The target is a DUF559 domain-containing protein from Paracoccaceae.

Target sequence: MRQDPRQTHDARLLRQNLVLAEQALWQALRNRGLGGLKFRRQAPIGAFIVDFLCVERRLILEIDAVSPPARAAWLKAQGFRLLHLQPTAILTNLPGCLQHLAQELSL

Starting minibinder: MPELAEKRTDRELMALVREEQRVAQRLARRYGLSEEETQLGRDEFKDTYPDSDDMPPEEVFRLLRETFREFARRVR

The predicted pose of the binder on its target:
Amino acid sequence: MRQDPRQTHDARLLRQNLVLAEQALWQALRNRGLGGLKFRRQAPIGAFIVDFLCVERRLILEIDAVSPPARAAWLKAQGFRLLHLQPTAILTNLPGCLQHLAQELSL
Amino acid sequence: MPELAEKRTDRELMALVREEQRVAQRLARRYGLSEEETQLGRDEFKDTYPDSDDMPPEEVFRLLRETFREFARRVR
Repeated sequence: MRQDPRQTHDARLLRQNLVLAEQALWQALRNRGLGGLKFRRQAPIGAFIVDFLCVERRLILEIDAVSPPARAAWLKAQGFRLLHLQPTAILTNLPGCLQHLAQELSL
Repeated sequence: MPELAEKRTDRELMALVREEQRVAQRLARRYGLSEEETQLGRDEFKDTYPDSDDMPPEEVFRLLRETFREFARRVR
């Protein structure tokens, strides 16, 4: 099925927004920047690589609106909690995203 | 009512883009590629298959695997 030209442009923008959101969030999380917690970027867990991992709180943080159910179920079975952040929310309201994370982590 | 693209277009496109990135990351780890080399491999894939967004996902992932295998052989 052929995509219309506008959809191809939107895919390029989506890829850019995902990269920018990851970078923006990492700048806030690196060096124990949120509540003194250690986050790791692009962390391997089993056969998967997760966007951000906080081992201390057993938290996986993912930048997307949709998580494949089998991936989510497997990671939860390993004892991790998954939180999802929208790339547009990160890009337009990072302080709100960080406040939400702080609340979820009892900071 | 505006002309409907498929109602799942934006969400479906996000899911496909994220899975493409995850497949590329797994391949990069398998082949020991640096972050820079991984980006070059992704760029090569898009250069080789500029219409990949029009392909079925399973075909995209197969071609991505082939591209990264050949790319990894060339860089080490």

All structures and binding effects described here are computed, and none has been measured.

## Gln21→Trp and Asp54→Arg

What do Gln21→Trp in the binder's first helix and Asp54→Arg in a loop do? Predicted affinity falls, so the starting design remains the incumbent. Gln21 grazes target Leu18 and Asp54 rests against target Gln3, but the mutant cannot be placed reliably, leaving the cause unclear.

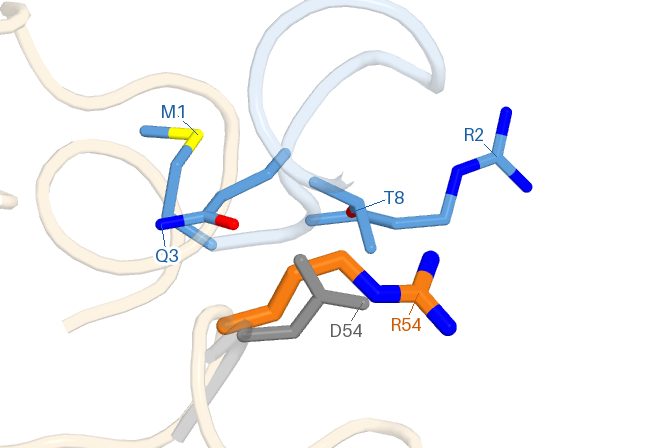
Asp54→Arg overlaid on the earlier pose, with the old side chain gray, the new one orange, and target Arg2, Gln3 and Thr8 blue. Each close-up shows one of several predicted models, with close polar atoms joined by dashes; the text counts only contacts that most of the models share.

## Arg18→Met and Arg29→Met

How does the first helix take Arg18→Met and Arg29→Met? Predicted affinity decreases, and no dependable pose emerges. Arg18 forms salt bridges with target Asp51 and Asp64, while Arg29 lies against target Ile49. Neutral methionine cannot replace those bridges, which may explain the loss.

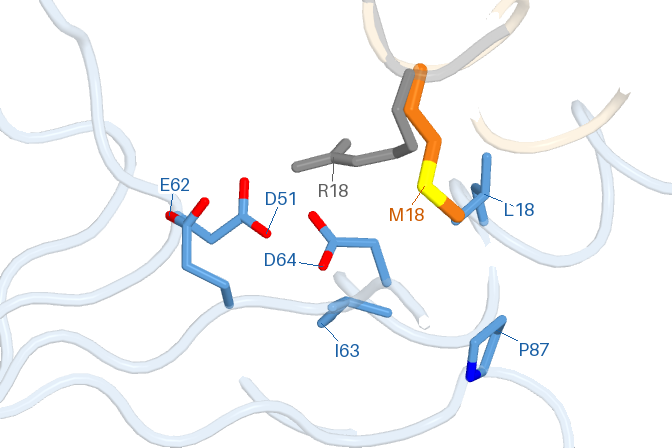
Arg18→Met overlaid on the earlier pose, with target Leu18, Asp51 and Asp64.

## Glu35→Ile and Asp53→Tyr

What about Glu35→Ile in the second helix with Asp53→Tyr in the loop? Predicted affinity is about unchanged, and the incumbent stays. The pose shifts, and Ile35 loses a faint contact with target Arg41. Tyr53 trades a salt bridge to target Arg15 for packing against Arg12 and Arg15, perhaps an even exchange.

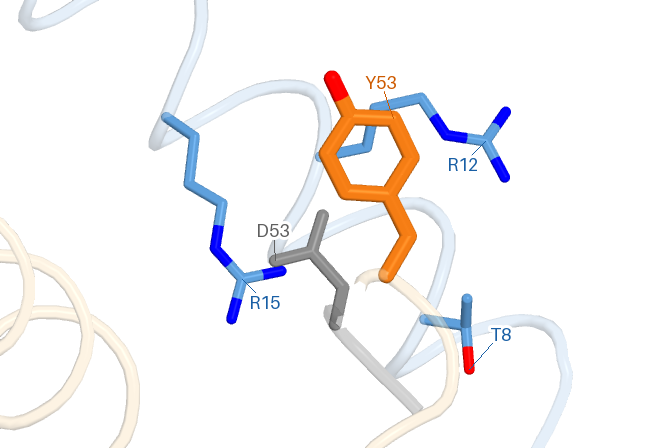
Asp53→Tyr with target Thr8, Arg12 and Arg15, the old binder overlaid on the new pose.

## Lys7→Arg and Asp54→Lys

What follows from the loop mutations Lys7→Arg and Asp54→Lys? Predicted affinity rises, and both carry forward. The contacts do not explain why: neither residue at position 7 steadily touches the target, and Lys54 meets target Gln3 as aspartate does.

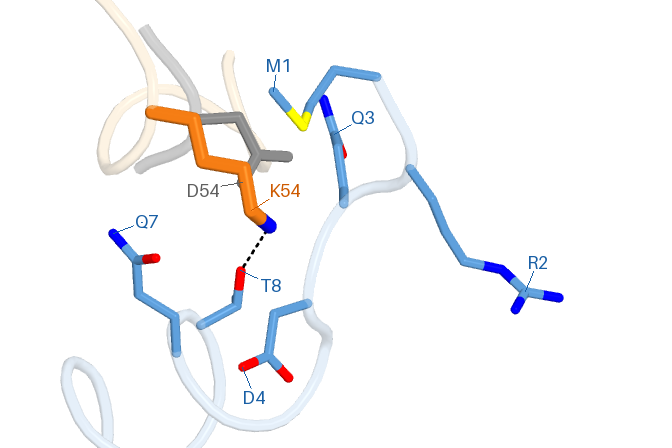
Asp54→Lys with target Gln3, Asp4 and Gln7.

## Leu13→Tyr and Asp51→Glu

How does the binder fare with Leu13→Tyr in its first helix and Asp51→Glu in its loop? By the model, it is far less likely to bind, and its placement is uncertain. Leu13 nestles against target Asp10 and Ala11, where a ring may not fit. Binder Asp51 has no steady contact, though its mutation could also contribute.

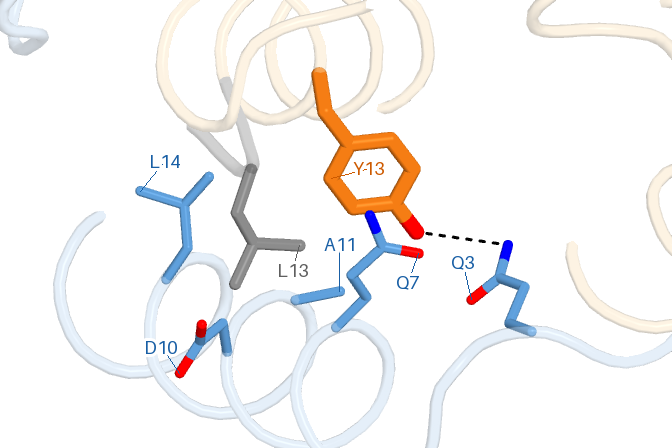
Leu13→Tyr with target Asp10, Ala11 and Leu14.

## Arg18→Lys and Gln21→Phe

What happens with Arg18→Lys and Gln21→Phe, both in the first helix? Predicted affinity increases, making this mutant the incumbent. Lys18 keeps the salt bridge to target Asp51, and adds packing against Asp64 and a hydrogen bond to the Ile63 backbone. Where glutamine only brushes the surface, Phe21 lies against target Arg15 and Val19, whose hydrocarbon portions plausibly suit a ring. Either mutation could supply the gain.

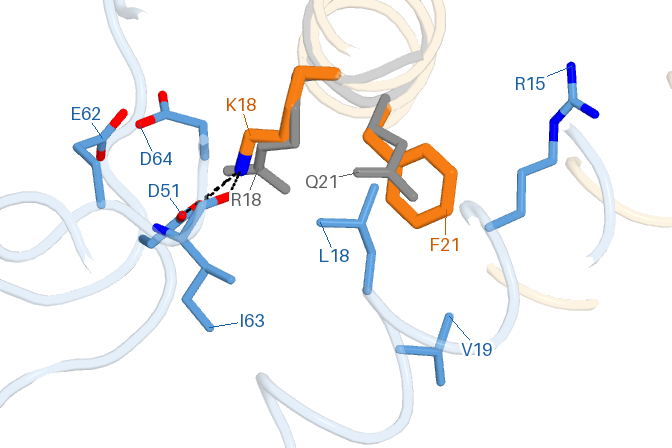
Arg18→Lys and Gln21→Phe with target Arg15, Val19, Asp51 and Asp64.

## Lys18→Glu and Gln25→Asp

What if Lys18→Glu and Gln25→Asp add acids to that helix? Predicted affinity falls sharply, with no reliable pose. Glu18 would face target Asp51 and Asp64, probably turning attraction into repulsion. The shorter Asp25 may also lose glutamine's contact with target Gln42.

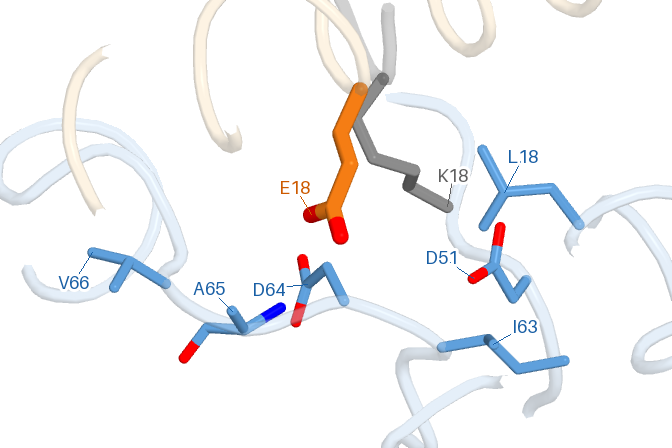
Lys18→Glu overlaid on the earlier pose, with target Asp51, Ile63 and Asp64.

## Glu20→Ile and Gln25→Asp

And if Gln25→Asp comes with Glu20→Ile in the same helix? Predicted affinity decreases steeply, and the binder's position is unresolved. Isoleucine cannot keep Glu20's salt bridge to target Arg15, although Asp25, shared with the previous mutant, is also suspect.

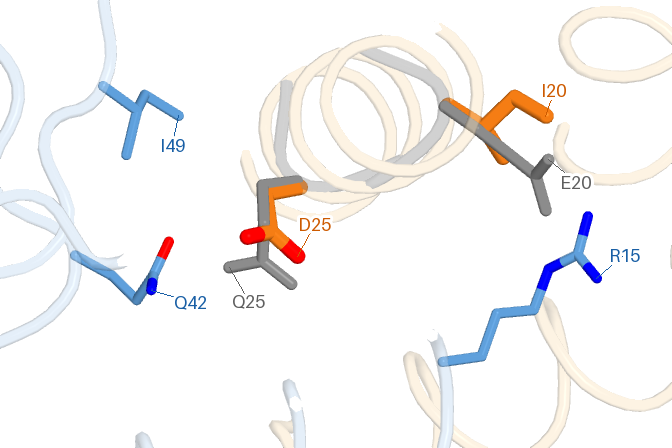
Glu20→Ile and Gln25→Asp overlaid on the earlier pose, with target Arg15, Gln42 and Ile49.

## Lys46→Val and Lys54→Glu

What comes of Lys46→Val in the second helix and Lys54→Glu in the loop? The mutant is more likely to bind, by the model, and becomes the incumbent. Val46 still touches target Arg15, possibly more comfortably without a positive charge. Glu54 stays against target Gln3 and adds a hydrogen bond to the Asp4 backbone.

Nearby, binder Ser52 and Asp53 gain hydrogen bonds to target Arg15 and Gln7 respectively, while Asp53 gives up its salt bridge to Arg15. Neither mutation can be credited alone.

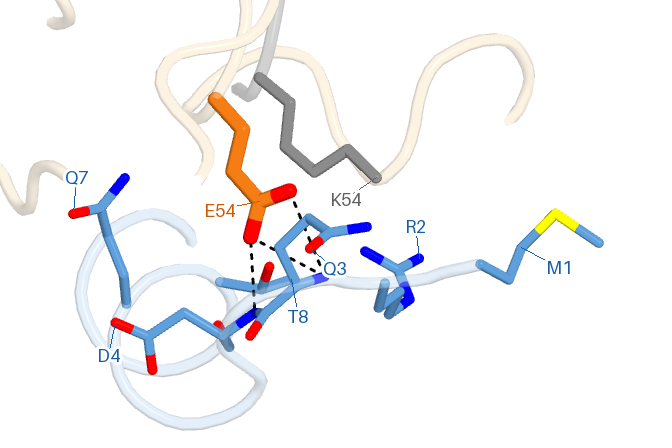
Lys54→Glu with target Gln3, Asp4 and Gln7.

## Leu13→Met and Glu19→Asp

Do Leu13→Met and Glu19→Asp in the first helix change anything? Predicted affinity falls a long way, and no trustworthy pose remains. Leu13 fits against target Gln7, Asp10 and Ala11, whereas Glu19 only skims target Pro68. Losing leucine's branched shape therefore seems the likelier cause.

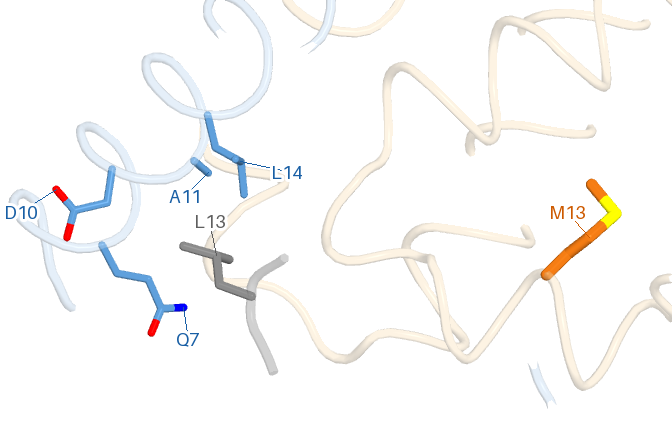
Leu13→Met overlaid on the earlier pose, with target Gln7, Asp10 and Ala11.

## Phe21→Trp and Glu54→Arg

How do Phe21→Trp in the first helix and Glu54→Arg in the loop compare with the incumbent? Predicted affinity decreases greatly. Phe21 covers target Arg15, Leu18 and Val19, but the larger Trp21 retains only Val19, suggesting a poorer fit. Arg54 loses the bond to target Asp4, and binder Asp53 lets go of target Gln7. Trp21 and Arg54 also appear together in the first mutant, so their effects remain entangled.

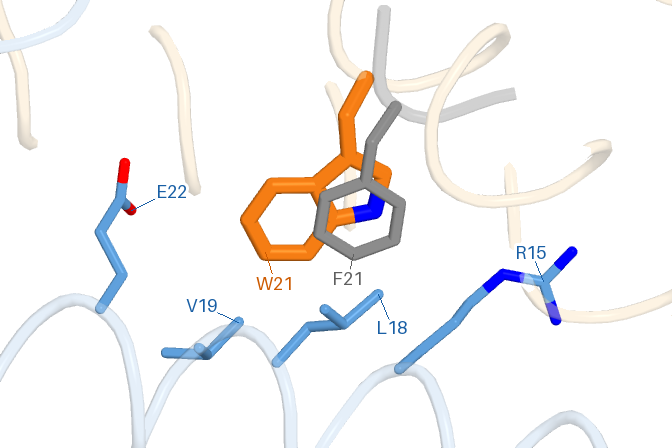
Phe21→Trp with target Arg15, Leu18 and Val19.

## Leu13→Thr and Gln39→Arg

What is the effect of Leu13→Thr in the first helix with Gln39→Arg in the second? The model makes this mutant less likely to bind. The smaller, polar Thr13 touches target Ala11 and Leu14 but gives up Gln7 and Asp10, a possible cost. Arg39 loses a marginal contact with target Val19, and binder Ser52 no longer bonds to target Arg15.

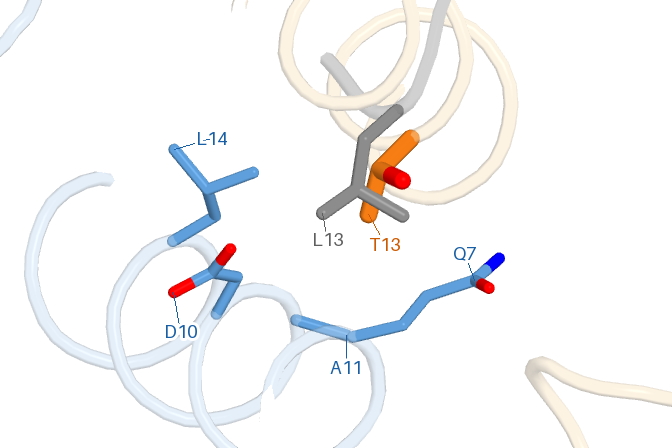
Leu13→Thr with target Gln7, Asp10, Ala11 and Leu14.

## Glu19→Gln and Ser52→Thr

Where do Glu19→Gln in the first helix and Ser52→Thr in the loop lead? Predicted affinity falls. Thr52 preserves the hydrogen bond to target Arg15, and Gln19 loses only a glancing contact with target Pro68. The cost may lie elsewhere: binder Arg7 loses a salt bridge to target Asp4, and binder Arg8 a backbone hydrogen bond to target Gln7.

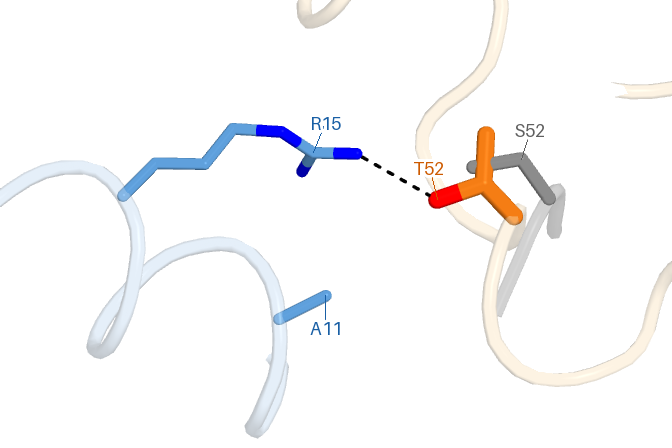
Ser52→Thr with target Ala11 and Arg15.

## Met14→Asp and Val17→Ile

How does the first helix respond to Met14→Asp and Val17→Ile? Predicted affinity rises, and both are kept. Asp14 retains target Leu14 and picks up Ala65, giving up methionine's contacts with Leu18, Asp64 and Pro87. Ile17 reaches target Ala11 as well as Leu14 and Arg15, and binder Leu13 now meets target Leu14. Closer hydrophobic packing may be responsible, though neither mutation is tested alone.

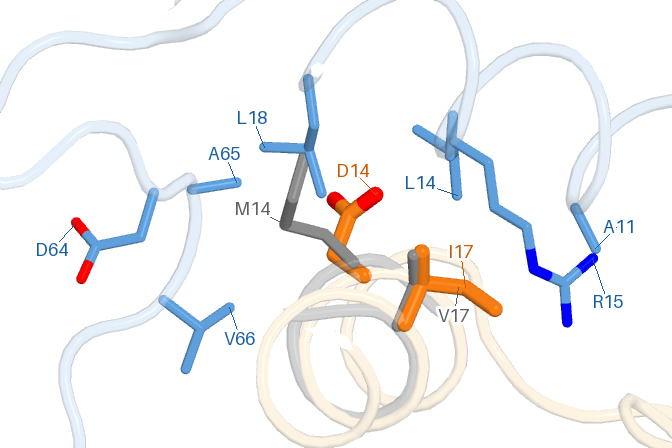
Met14→Asp and Val17→Ile with target Ala11, Leu14, Arg15 and Ala65.

## Arg8→Ile and Lys18→Glu

What does the loop mutation Arg8→Ile do alongside Lys18→Glu in the first helix? Binding becomes much less likely, by the model, with no convincing pose. Arg8 bonds to target Gln7 through its backbone, which isoleucine could also do. As before, reversing Lys18's charge beside target Asp51 is a plausible cause.

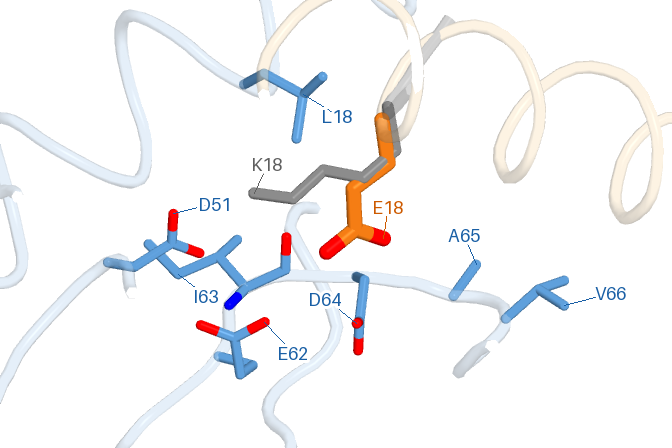
Lys18→Glu overlaid on the earlier pose, with target Asp51, Glu62 and Asp64.

## Glu20→Asp and Phe45→Lys

What of Glu20→Asp in the first helix and Phe45→Lys in the second? Predicted affinity decreases sharply, and the mutant cannot be positioned with confidence. Aspartate may be too short to maintain Glu20's salt bridge to target Arg15. Phe45 hardly meets that arginine, but replacing its ring with a charge could disturb the binder's fold.

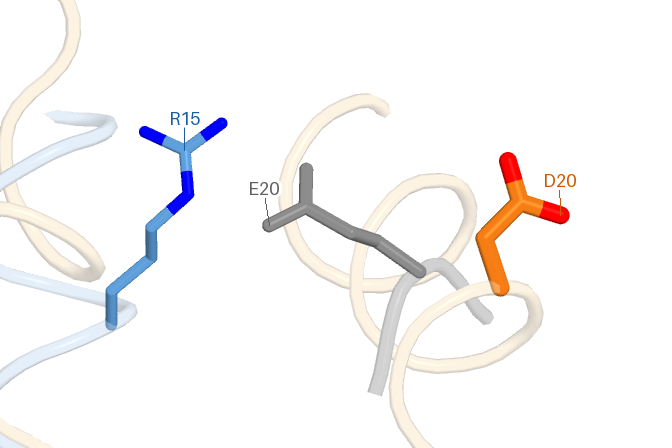
Glu20→Asp overlaid on the earlier pose, with target Arg15.

## The resulting design

Which design comes out best? It is the incumbent carrying Lys7→Arg, Met14→Asp, Val17→Ile, Arg18→Lys, Gln21→Phe, Lys46→Val and Asp54→Glu. Its predicted affinity is far above the starting design's, and its interface is modelled with confidence.

Final sequence: MPELAERRTDRELDALIKEEFRVAQRLARRYGLSEEETQLGRDEFVDTYPDSDEMPPEEVFRLLRETFREFARRVR

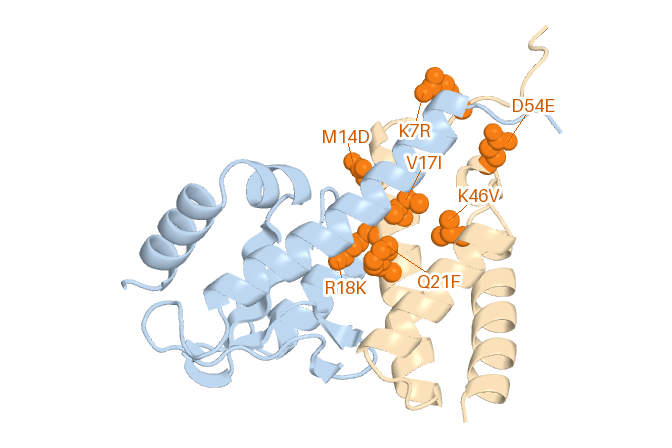
The final complex, with the target pale blue, the binder pale orange and side chains that differ from the start as orange spheres.

What does this target want from a binder? Paired mutations make each preference tentative, but the predictions favor a first helix with Leu13, Ile17 and Phe21 forming a hydrophobic face against target Ala11, Leu14, Arg15, Leu18 and Val19. Complementary charges flank it: Lys18 for target Asp51, Glu20 for target Arg15, and the untested Arg22 for target Glu62 and Asp64. Farther along the binder, they favor uncharged Val46 and a polar loop whose Ser52, Asp53 and Glu54 supply hydrogen bonds.

The predictions disfavor mutants that remove the positive charge at binder position 18, replace Leu13 or Glu20, introduce Asp25, or combine Trp21 with Arg54.